Engineer: A tyrosine on one of the target's strands is hydrogen-bonded by two side chains of our nanobody. The target is a DUF4369 domain-containing protein from Phnomibacter ginsenosidimutans.

Target sequence: MKYILIIGLLLSCSKPTLTASDELLITSDKCFVKYSIYRIVEHPTDSLRFQASGIIDCNYSKEARHRIPVGKYLLVGETDGEIVNLSFEKHQSRFSLSI

Starting nanobody (VHH): DVQLQESGGGSVQAGGSLTLSCTASGLNLGTNIMGWYRQAPGKERELIATITPDGIAVYKDSVQGRFIITRDNTGDNTKSTVTLQMNRLKPEDTAVYYCNTFVPSLGRFTWGQGTRVTVSS

Backbone model:
């Protein structure tokens, strides 16, 4: 049944060229979530570059969306009084992460 | 290789203050994430404070308002120094304190050897 809701985007009359490309979906069951996402650049600089930031307020939404390319990332944030440090690799143009 | 050195640990009475320092070298470190963990006897290591590459401080609730993480970027060298100002210390803050940084080429965090903090009642 969840897959039918995702297919609902495919049933859109607009068929937008950007719907499939470079999307990161951040979700959380926590009420107040605040984070930043950094691209991990291994070569040539061995550095972290700011990519995006987001907020989830459970009174408004449990989701945040970002347009970021495939690659390696570090998420740093706060969820209900705890610190989150999470490295991940976005392998696909659409990718979802629960924090 | 990344080298981390903590300093500033010691003993203090409850209600007192201490400042910890961590120097990271061997990276181009002006824009890296750095943080502090602590491990109390018989407990798991916990992340208590982080400073992001762009200078945003994030705290665990148990230290929010009492601890202040700052980065010292004075000078033109590639070393990075992070401090943890610890105020209104409580006996439950007794732990070994570790700093860490993320190493992009390894895809993981690395830690120093730690500095001991003891808070007596």
């Amino acid at each position: 049944m969840k897959y039918i809701l995702i297919i609902g985007l495919l049933l859109s009359c607009s068929k937008p060229t950007l719907t499939a490309s470079d999307e990161l979906l951040i979700t959380s069951d926590k009420c107040f979530v605040k984070y930043s996402i950094y691209r991990i650049v291994e070569h040539p600089t061995d550095s972290l570059r700011f990519q995006a930031s987001g907020i989830i307020d459970c009174n408004y939404s449990k989701e945040a969306r970002h347009r970021i390319p495939v690659g390696k990332y570090l998420l740093v944030g706060e969820t209900d009084g705890e610190i989150v440090n999470l490295s991940f690799e976005k392998h696909q143009s659409r990718f979802s992460l629960s924090i | 290789d990344v080298q981390l050195q903590e300093s500033g640990g010691g003993s203090v009475q409850a209600g007192g203050s201490l400042t910890l320092s961590c120097t990271a070298s061997g990276l181009n470190l002006g824009t890296n994430i750095m943080g502090w963990y602590r491990q109390a006897p018989g407990k798991e290591r916990e992340l208590i404070a982080t400073i992001t590459p762009d200078g945003i401080a994030v705290y665990k609730d148990s230290v929010q308002g009492r601890f202040i993480i700052t980065r010292d970027n004075t000078g033109d060298n590639t070393k990075s120094t992070v401090t943890l100002q610890m105020n209104r210390l409580k006996p439950e803050d007794t732990a070994v304190y570790y700093c860490n940084t993320f190493v992009p080429s390894l895809g993981r965090f690395t830690w120093g050897q730690g500095t001991r903090v003891t808070v007596s009642s």

Analyst: Every structure and effect here is predicted, with no binding measurements behind it. Numbering runs sequentially along each chain, not by an antibody scheme. That tyrosine is target Tyr38, held by Thr52 and Asp54 in the binder's CDR2 loop. Binder Ile33 in CDR1 and Phe102 in CDR3 together cover a hydrophobic patch of target Ile40, Leu48, Leu74 and Val76.

Engineer: Is N32L tolerated without loss of affinity?

Analyst: Yes, and predicted affinity even improves. Binder Asn32 only grazes target Leu48, whereas leucine rests against target Asp46 and Ser47. Hydrogen bonds also appear from binder Thr31 to the target's Asp46 backbone and from binder Thr50 to target Asn85. Leucine's shape may seat CDR1 better. This candidate becomes the incumbent, the design that subsequent substitutions build on.

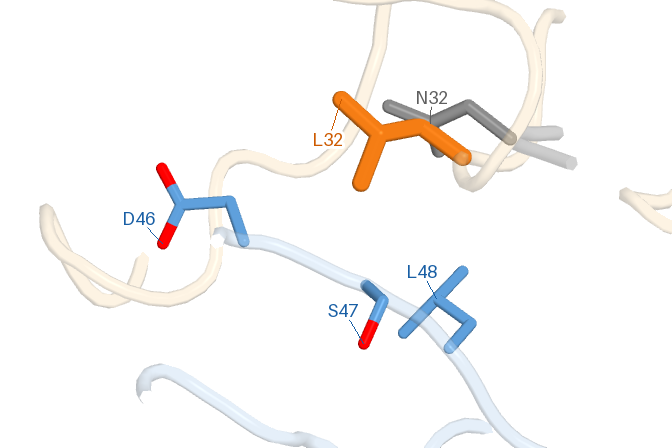
N32L with target Asp46, Ser47 and Leu48, showing the old side chain in gray, the new in orange and target residues in blue. Only one of the repeated predictions is pictured each time, with dashes for its possible hydrogen bonds; the text follows the consensus of the predictions, so the two can differ.

Engineer: Does the I33V candidate bind more tightly than the incumbent?

Analyst: No, predicted binding is essentially unchanged. Valine, one carbon shorter, keeps target Leu48 and Leu74 but lets go of Val76 and Asn85, so the extra reach seems dispensable. The incumbent keeps Ile33.

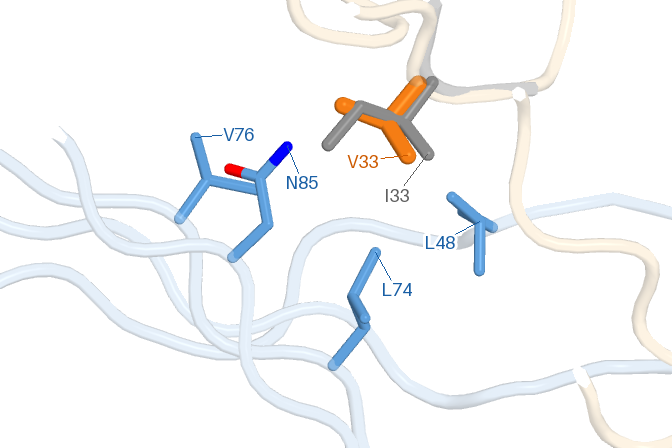
I33V with target Leu48, Leu74, Val76 and Asn85.

Engineer: After L32F+P53I+Y59S, does binding go down?

Analyst: Yes, modelled binding drops sharply. In the incumbent, Leu32 lies against target Asp46 and Ser47, Pro53 meets target Tyr38 and Leu48, and Tyr59 makes only glancing contact. The candidate cannot be placed reliably on the target, so contacts cannot say which substitution does the harm.

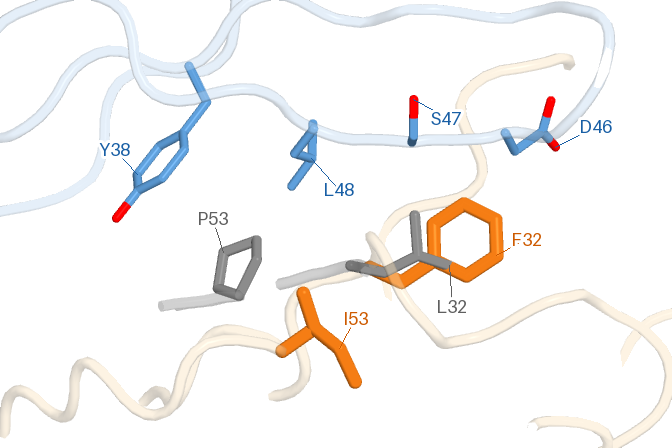
L32F+P53I with target Tyr38, Asp46, Ser47 and Leu48.

Engineer: Does L32E+I33H+Y59M make the binder less effective?

Analyst: Yes, it is predicted to be far less effective. Binder Glu32 finds no lasting contact, perhaps repelled by target Asp46. Binder His33 hydrogen-bonds to target Asn85 but leaves Leu48, while binder Met59 stays peripheral. The binder's Thr31 and Thr50 also lose hydrogen bonds. A disturbed CDR1 is plausible, though no substitution is isolated.

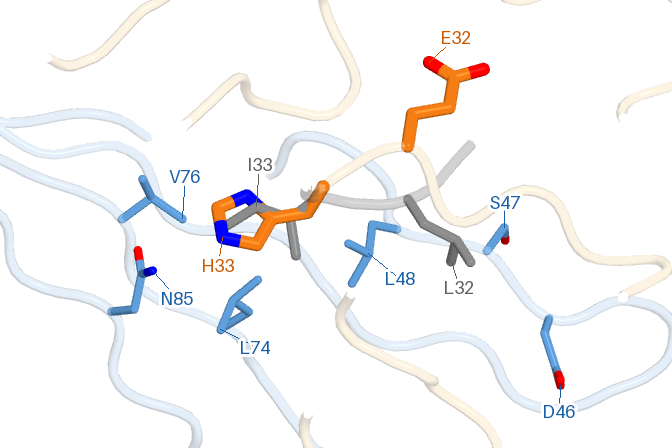
L32E+I33H with target Asp46, Ser47, Leu48, Leu74, Val76 and Asn85.

Engineer: Is binding enhanced by L32F+D54G+S105N?

Analyst: No, computed binding is greatly diminished. Besides replacing the binder's Leu32, this changes Asp54 and Ser105, which hydrogen-bond to target Tyr38 and Asp46 respectively. Glycine has no side chain to offer that tyrosine, but without a trustworthy structure the cause stays open.

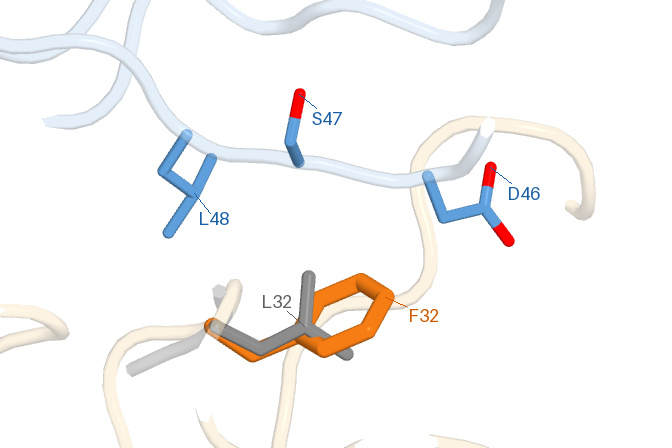
L32F, laid onto the earlier design's pose, with target Asp46, Ser47 and Leu48.

Engineer: Can the binder take L27P+D54N+F109M without losing affinity?

Analyst: No, much of the predicted affinity is lost. Binder Leu27 originally skims target Asp46, binder Asp54 bonds to target Tyr38, and binder Phe109 touches target Leu74. Proline could distort CDR1, and asparagine removes a charge, but no dependable arrangement emerges to support either explanation.

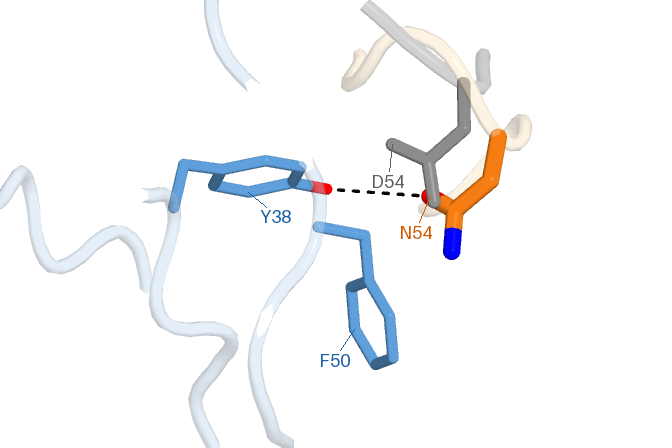
D54N with target Tyr38 and Phe50.

Engineer: Does T31N give tighter binding than the incumbent?

Analyst: No, modelled binding is about the same. Binder Asn31 loses threonine's hydrogen bond to the target's Asp46 backbone. It keeps the contact with target Ser47 and the main-chain hydrogen bond with Leu48, a type of bond that uses no side-chain atoms. The incumbent stands.

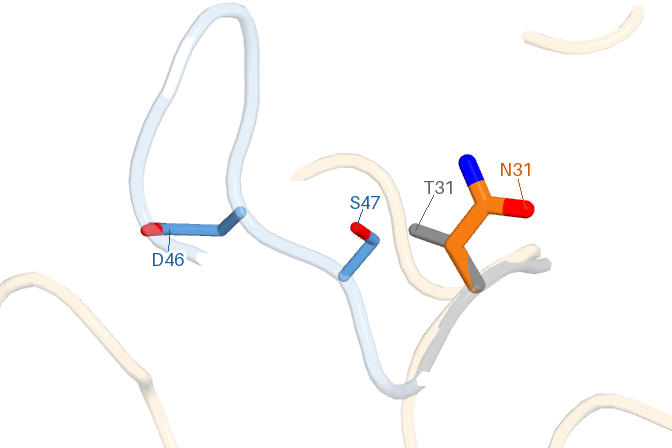
T31N with target Asp46 and Ser47.

Engineer: Does binding fall with I33L+P104E+F109Q?

Analyst: Yes, predicted binding falls steeply. Binder Leu33 retains target Leu74 and Val76 but loses Leu48 and Asn85. Binder Pro104 nestles against target Ile40, Glu42 and Asp46, whereas glutamate holds none of them, possibly because two are acidic. Binder Gln109 gives up target Leu74. Any of these losses could contribute.

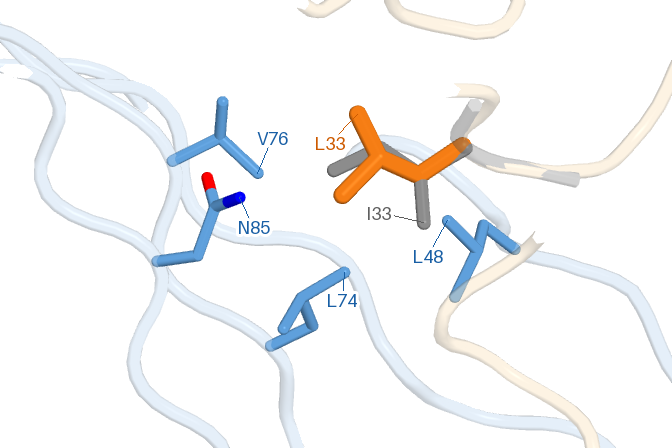
I33L with target Leu48, Leu74, Val76 and Asn85.

Engineer: Does L32I+T52R+Y59G render the binder less effective?

Analyst: Yes, it is expected to bind less well. Binder Arg52 keeps the hydrogen bond to target Tyr38 and adds one to Ser36, and binder position 59 remains marginal. However, binder Ile32 leaves target Asp46 and Ser47, as does its neighbour Thr31. Isoleucine branches closer to the backbone than leucine and may fit poorly here. An added hydrogen bond does not guarantee a better candidate.

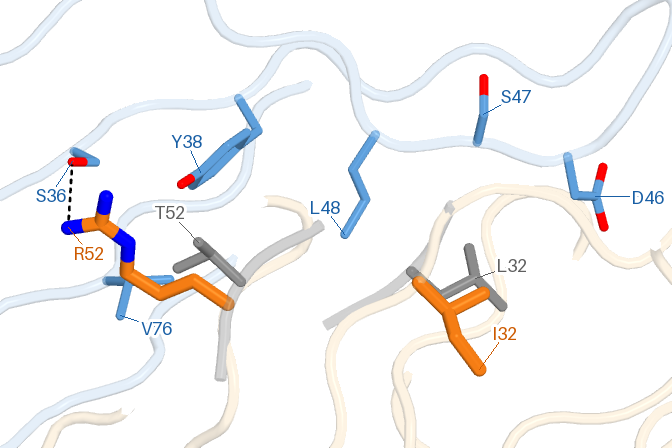
L32I+T52R with target Ser36, Tyr38, Asp46, Ser47, Leu48 and Val76.

Engineer: Does L27N+T50S+V103A enhance binding?

Analyst: No, modelled binding is severely diminished. Binder Ser50 preserves the hydrogen bond to target Asn85, and binder positions 27 and 103 lose only faint contact with target Asp46. The damage may be indirect, since binder Thr31 loses its bonds to the target backbone and binder Leu32 slips off target Asp46.

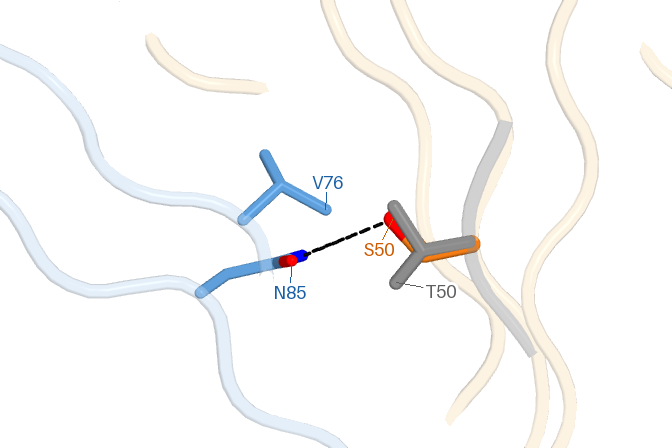
T50S, with the old binder laid onto the new pose, beside target Val76 and Asn85.

Engineer: Is T31N+M34V+V58F tolerated with affinity intact?

Analyst: Yes, and computed affinity rises. In CDR2, Val58 touches target Glu78 and Ile83, while phenylalanine also spreads over Lys34, Tyr35, Val76 and Gly77 on the target's strands. Binder Asn31 behaves as before, and binder position 34 has no persistent target contact either way. The broad ring is a plausible contributor, but it is not tested apart from the other changes. All three substitutions enter the incumbent.

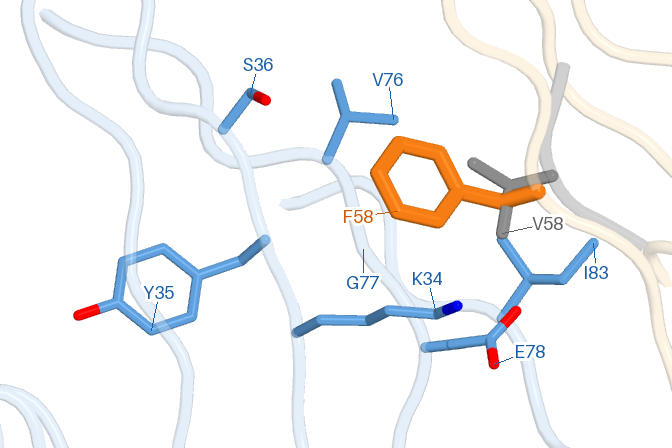
V58F with target Lys34, Tyr35, Val76, Gly77, Glu78 and Ile83.

Engineer: Does T52S+F58T+P104L bind more tightly than this incumbent?

Analyst: No, predicted binding is far weaker. It alters three footholds together: binder Thr52 on target Tyr38, binder Phe58 on the strands, and binder Pro104 on target Ile40, Glu42 and Asp46. The candidate's placement is too uncertain to tell which matters most.

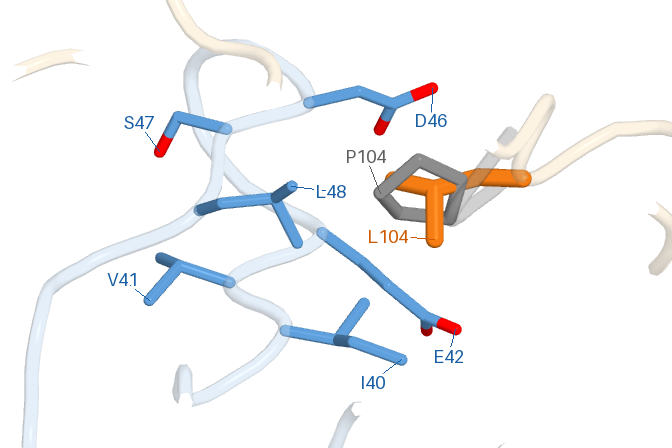
P104L with target Ile40, Glu42, Asp46 and their neighbours.

Engineer: After T50F, does binding decline?

Analyst: Yes, modelled binding declines greatly. The binder's Thr50 in CDR2 touches target Val76, and phenylalanine adds Gly77 and Ile83. Yet binder Phe58 then loses target Tyr35, Val76 and Ile83. The two rings probably compete for the same surface, so the incumbent keeps its threonine.

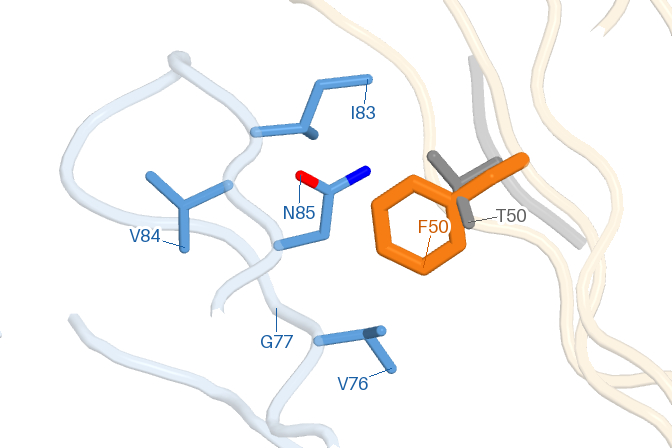
T50F with target Val76, Gly77, Ile83, Val84 and Asn85.

Engineer: Does F58I leave the binder less effective?

Analyst: No, it is predicted to be about equally effective. Isoleucine keeps target Gly77, Glu78 and Ile83 but gives up Lys34, Tyr35 and Val76. Meanwhile binder Leu27 settles against target Asp46 and binder Lys60 against target Glu82, which may compensate. The ring's wider footprint therefore seems optional, though Phe58 stays in the incumbent.

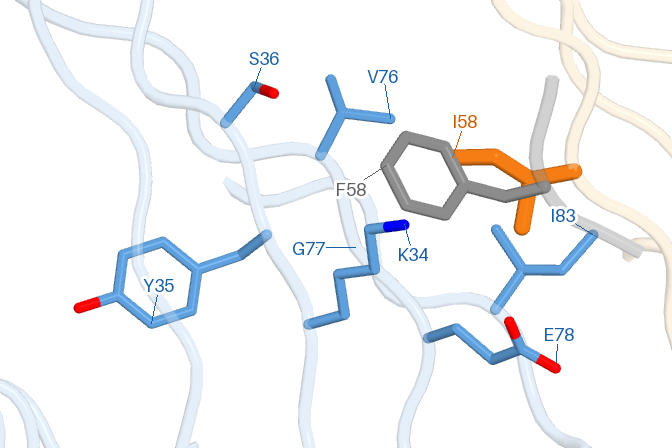
F58I with target Lys34, Tyr35, Val76, Gly77, Glu78 and Ile83.

Engineer: Is binding enhanced by I33V+A57P+F109N?

Analyst: Yes, predicted binding is enhanced. Binder Val33 covers target Leu48, Leu74 and Val76, just as isoleucine does in the incumbent. Binder Pro57 brushes target Glu78, where alanine has no regular contact, and binder Tyr59 gains a backbone hydrogen bond to that glutamate. Binder Phe58 releases target Ile83, and binder Asn109 sheds weak contacts with target Leu74 and Asn85. Proline may stiffen CDR2 favorably, but the credit belongs to the set, which is carried forward.

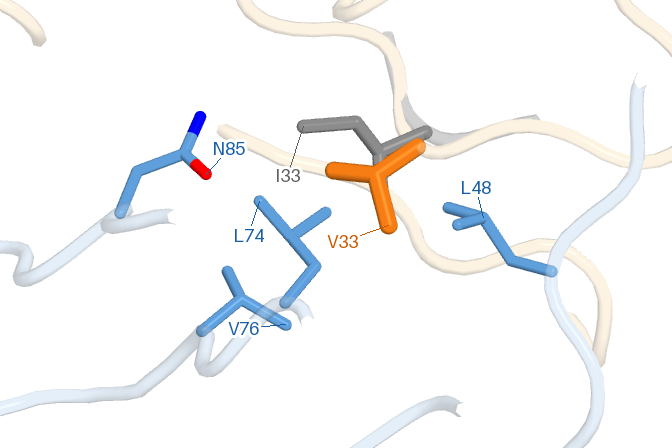
I33V with target Leu48, Leu74, Val76 and Asn85.

Engineer: Is L27S+F58R+P104E tolerated without loss of affinity?

Analyst: No, the computed loss is large. Binder Arg58 retains only target Gly77 from the ring's footprint, and binder Ser27 loses a light touch on target Asp46. Binder Glu104 again fails to replace proline beside the target's acidic Glu42 and Asp46. The binder's Leu32 and Thr50 lose contacts too, so all three loops appear to loosen. The incumbent stays.

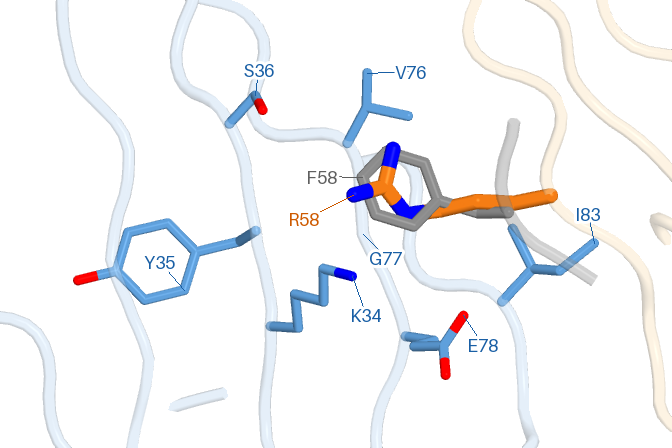
F58R with target Lys34, Tyr35, Val76, Gly77, Glu78 and Ile83.

Engineer: Which design comes out best overall?

Analyst: The one carrying T31N+N32L+I33V+M34V+A57P+V58F+F109N. It is predicted to bind far better than the start, with a confidently modelled interface.

Final sequence: DVQLQESGGGSVQAGGSLTLSCTASGLNLGNLVVGWYRQAPGKERELIATITPDGIPFYKDSVQGRFIITRDNTGDNTKSTVTLQMNRLKPEDTAVYYCNTFVPSLGRNTWGQGTRVTVSS

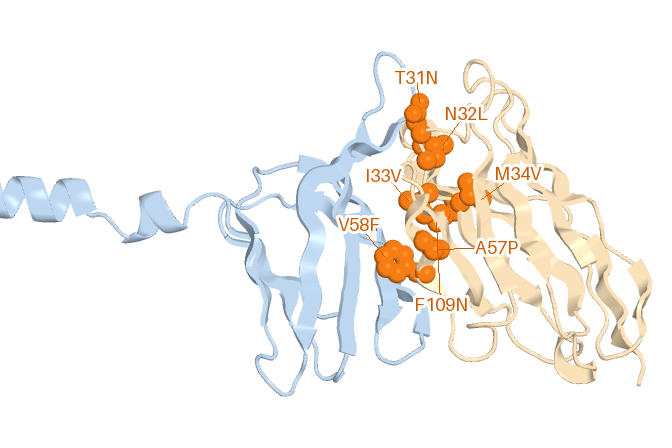
The whole final complex, with the target pale blue, the binder pale orange and side chains that differ from the start as orange spheres.

Engineer: What does this target want from a binder?

Analyst: In CDR1, the predictions favor leucine at position 32 against target Asp46 and Ser47, the only gain traced to a single substitution. Valine or isoleucine at binder position 33 suits the hydrophobic patch, and threonine or asparagine at 31 supports backbone pairing with target Leu48.

In CDR2, they favor keeping Thr52, Pro53 and Asp54 around target Tyr38, a compact threonine at binder position 50, and hydrophobic phenylalanine or isoleucine at 58. In the best model's framework, Leu47 covers target Ile83, Lys60 forms a salt bridge with target Glu82, and Asp61 pairs its backbone with that of target Gly81. In CDR3, Phe102 and Pro104 supply nonpolar contact with target Ile40, and Ser105 hydrogen-bonds to target Asp46.

The clearest thing to avoid is phenylalanine at binder position 50 alongside Phe58. With less certainty, because they appear only in combinations, the predictions also disfavor glutamate at binder positions 32 or 104 near the target's acidic loop, phenylalanine or isoleucine at 32, and arginine at 58.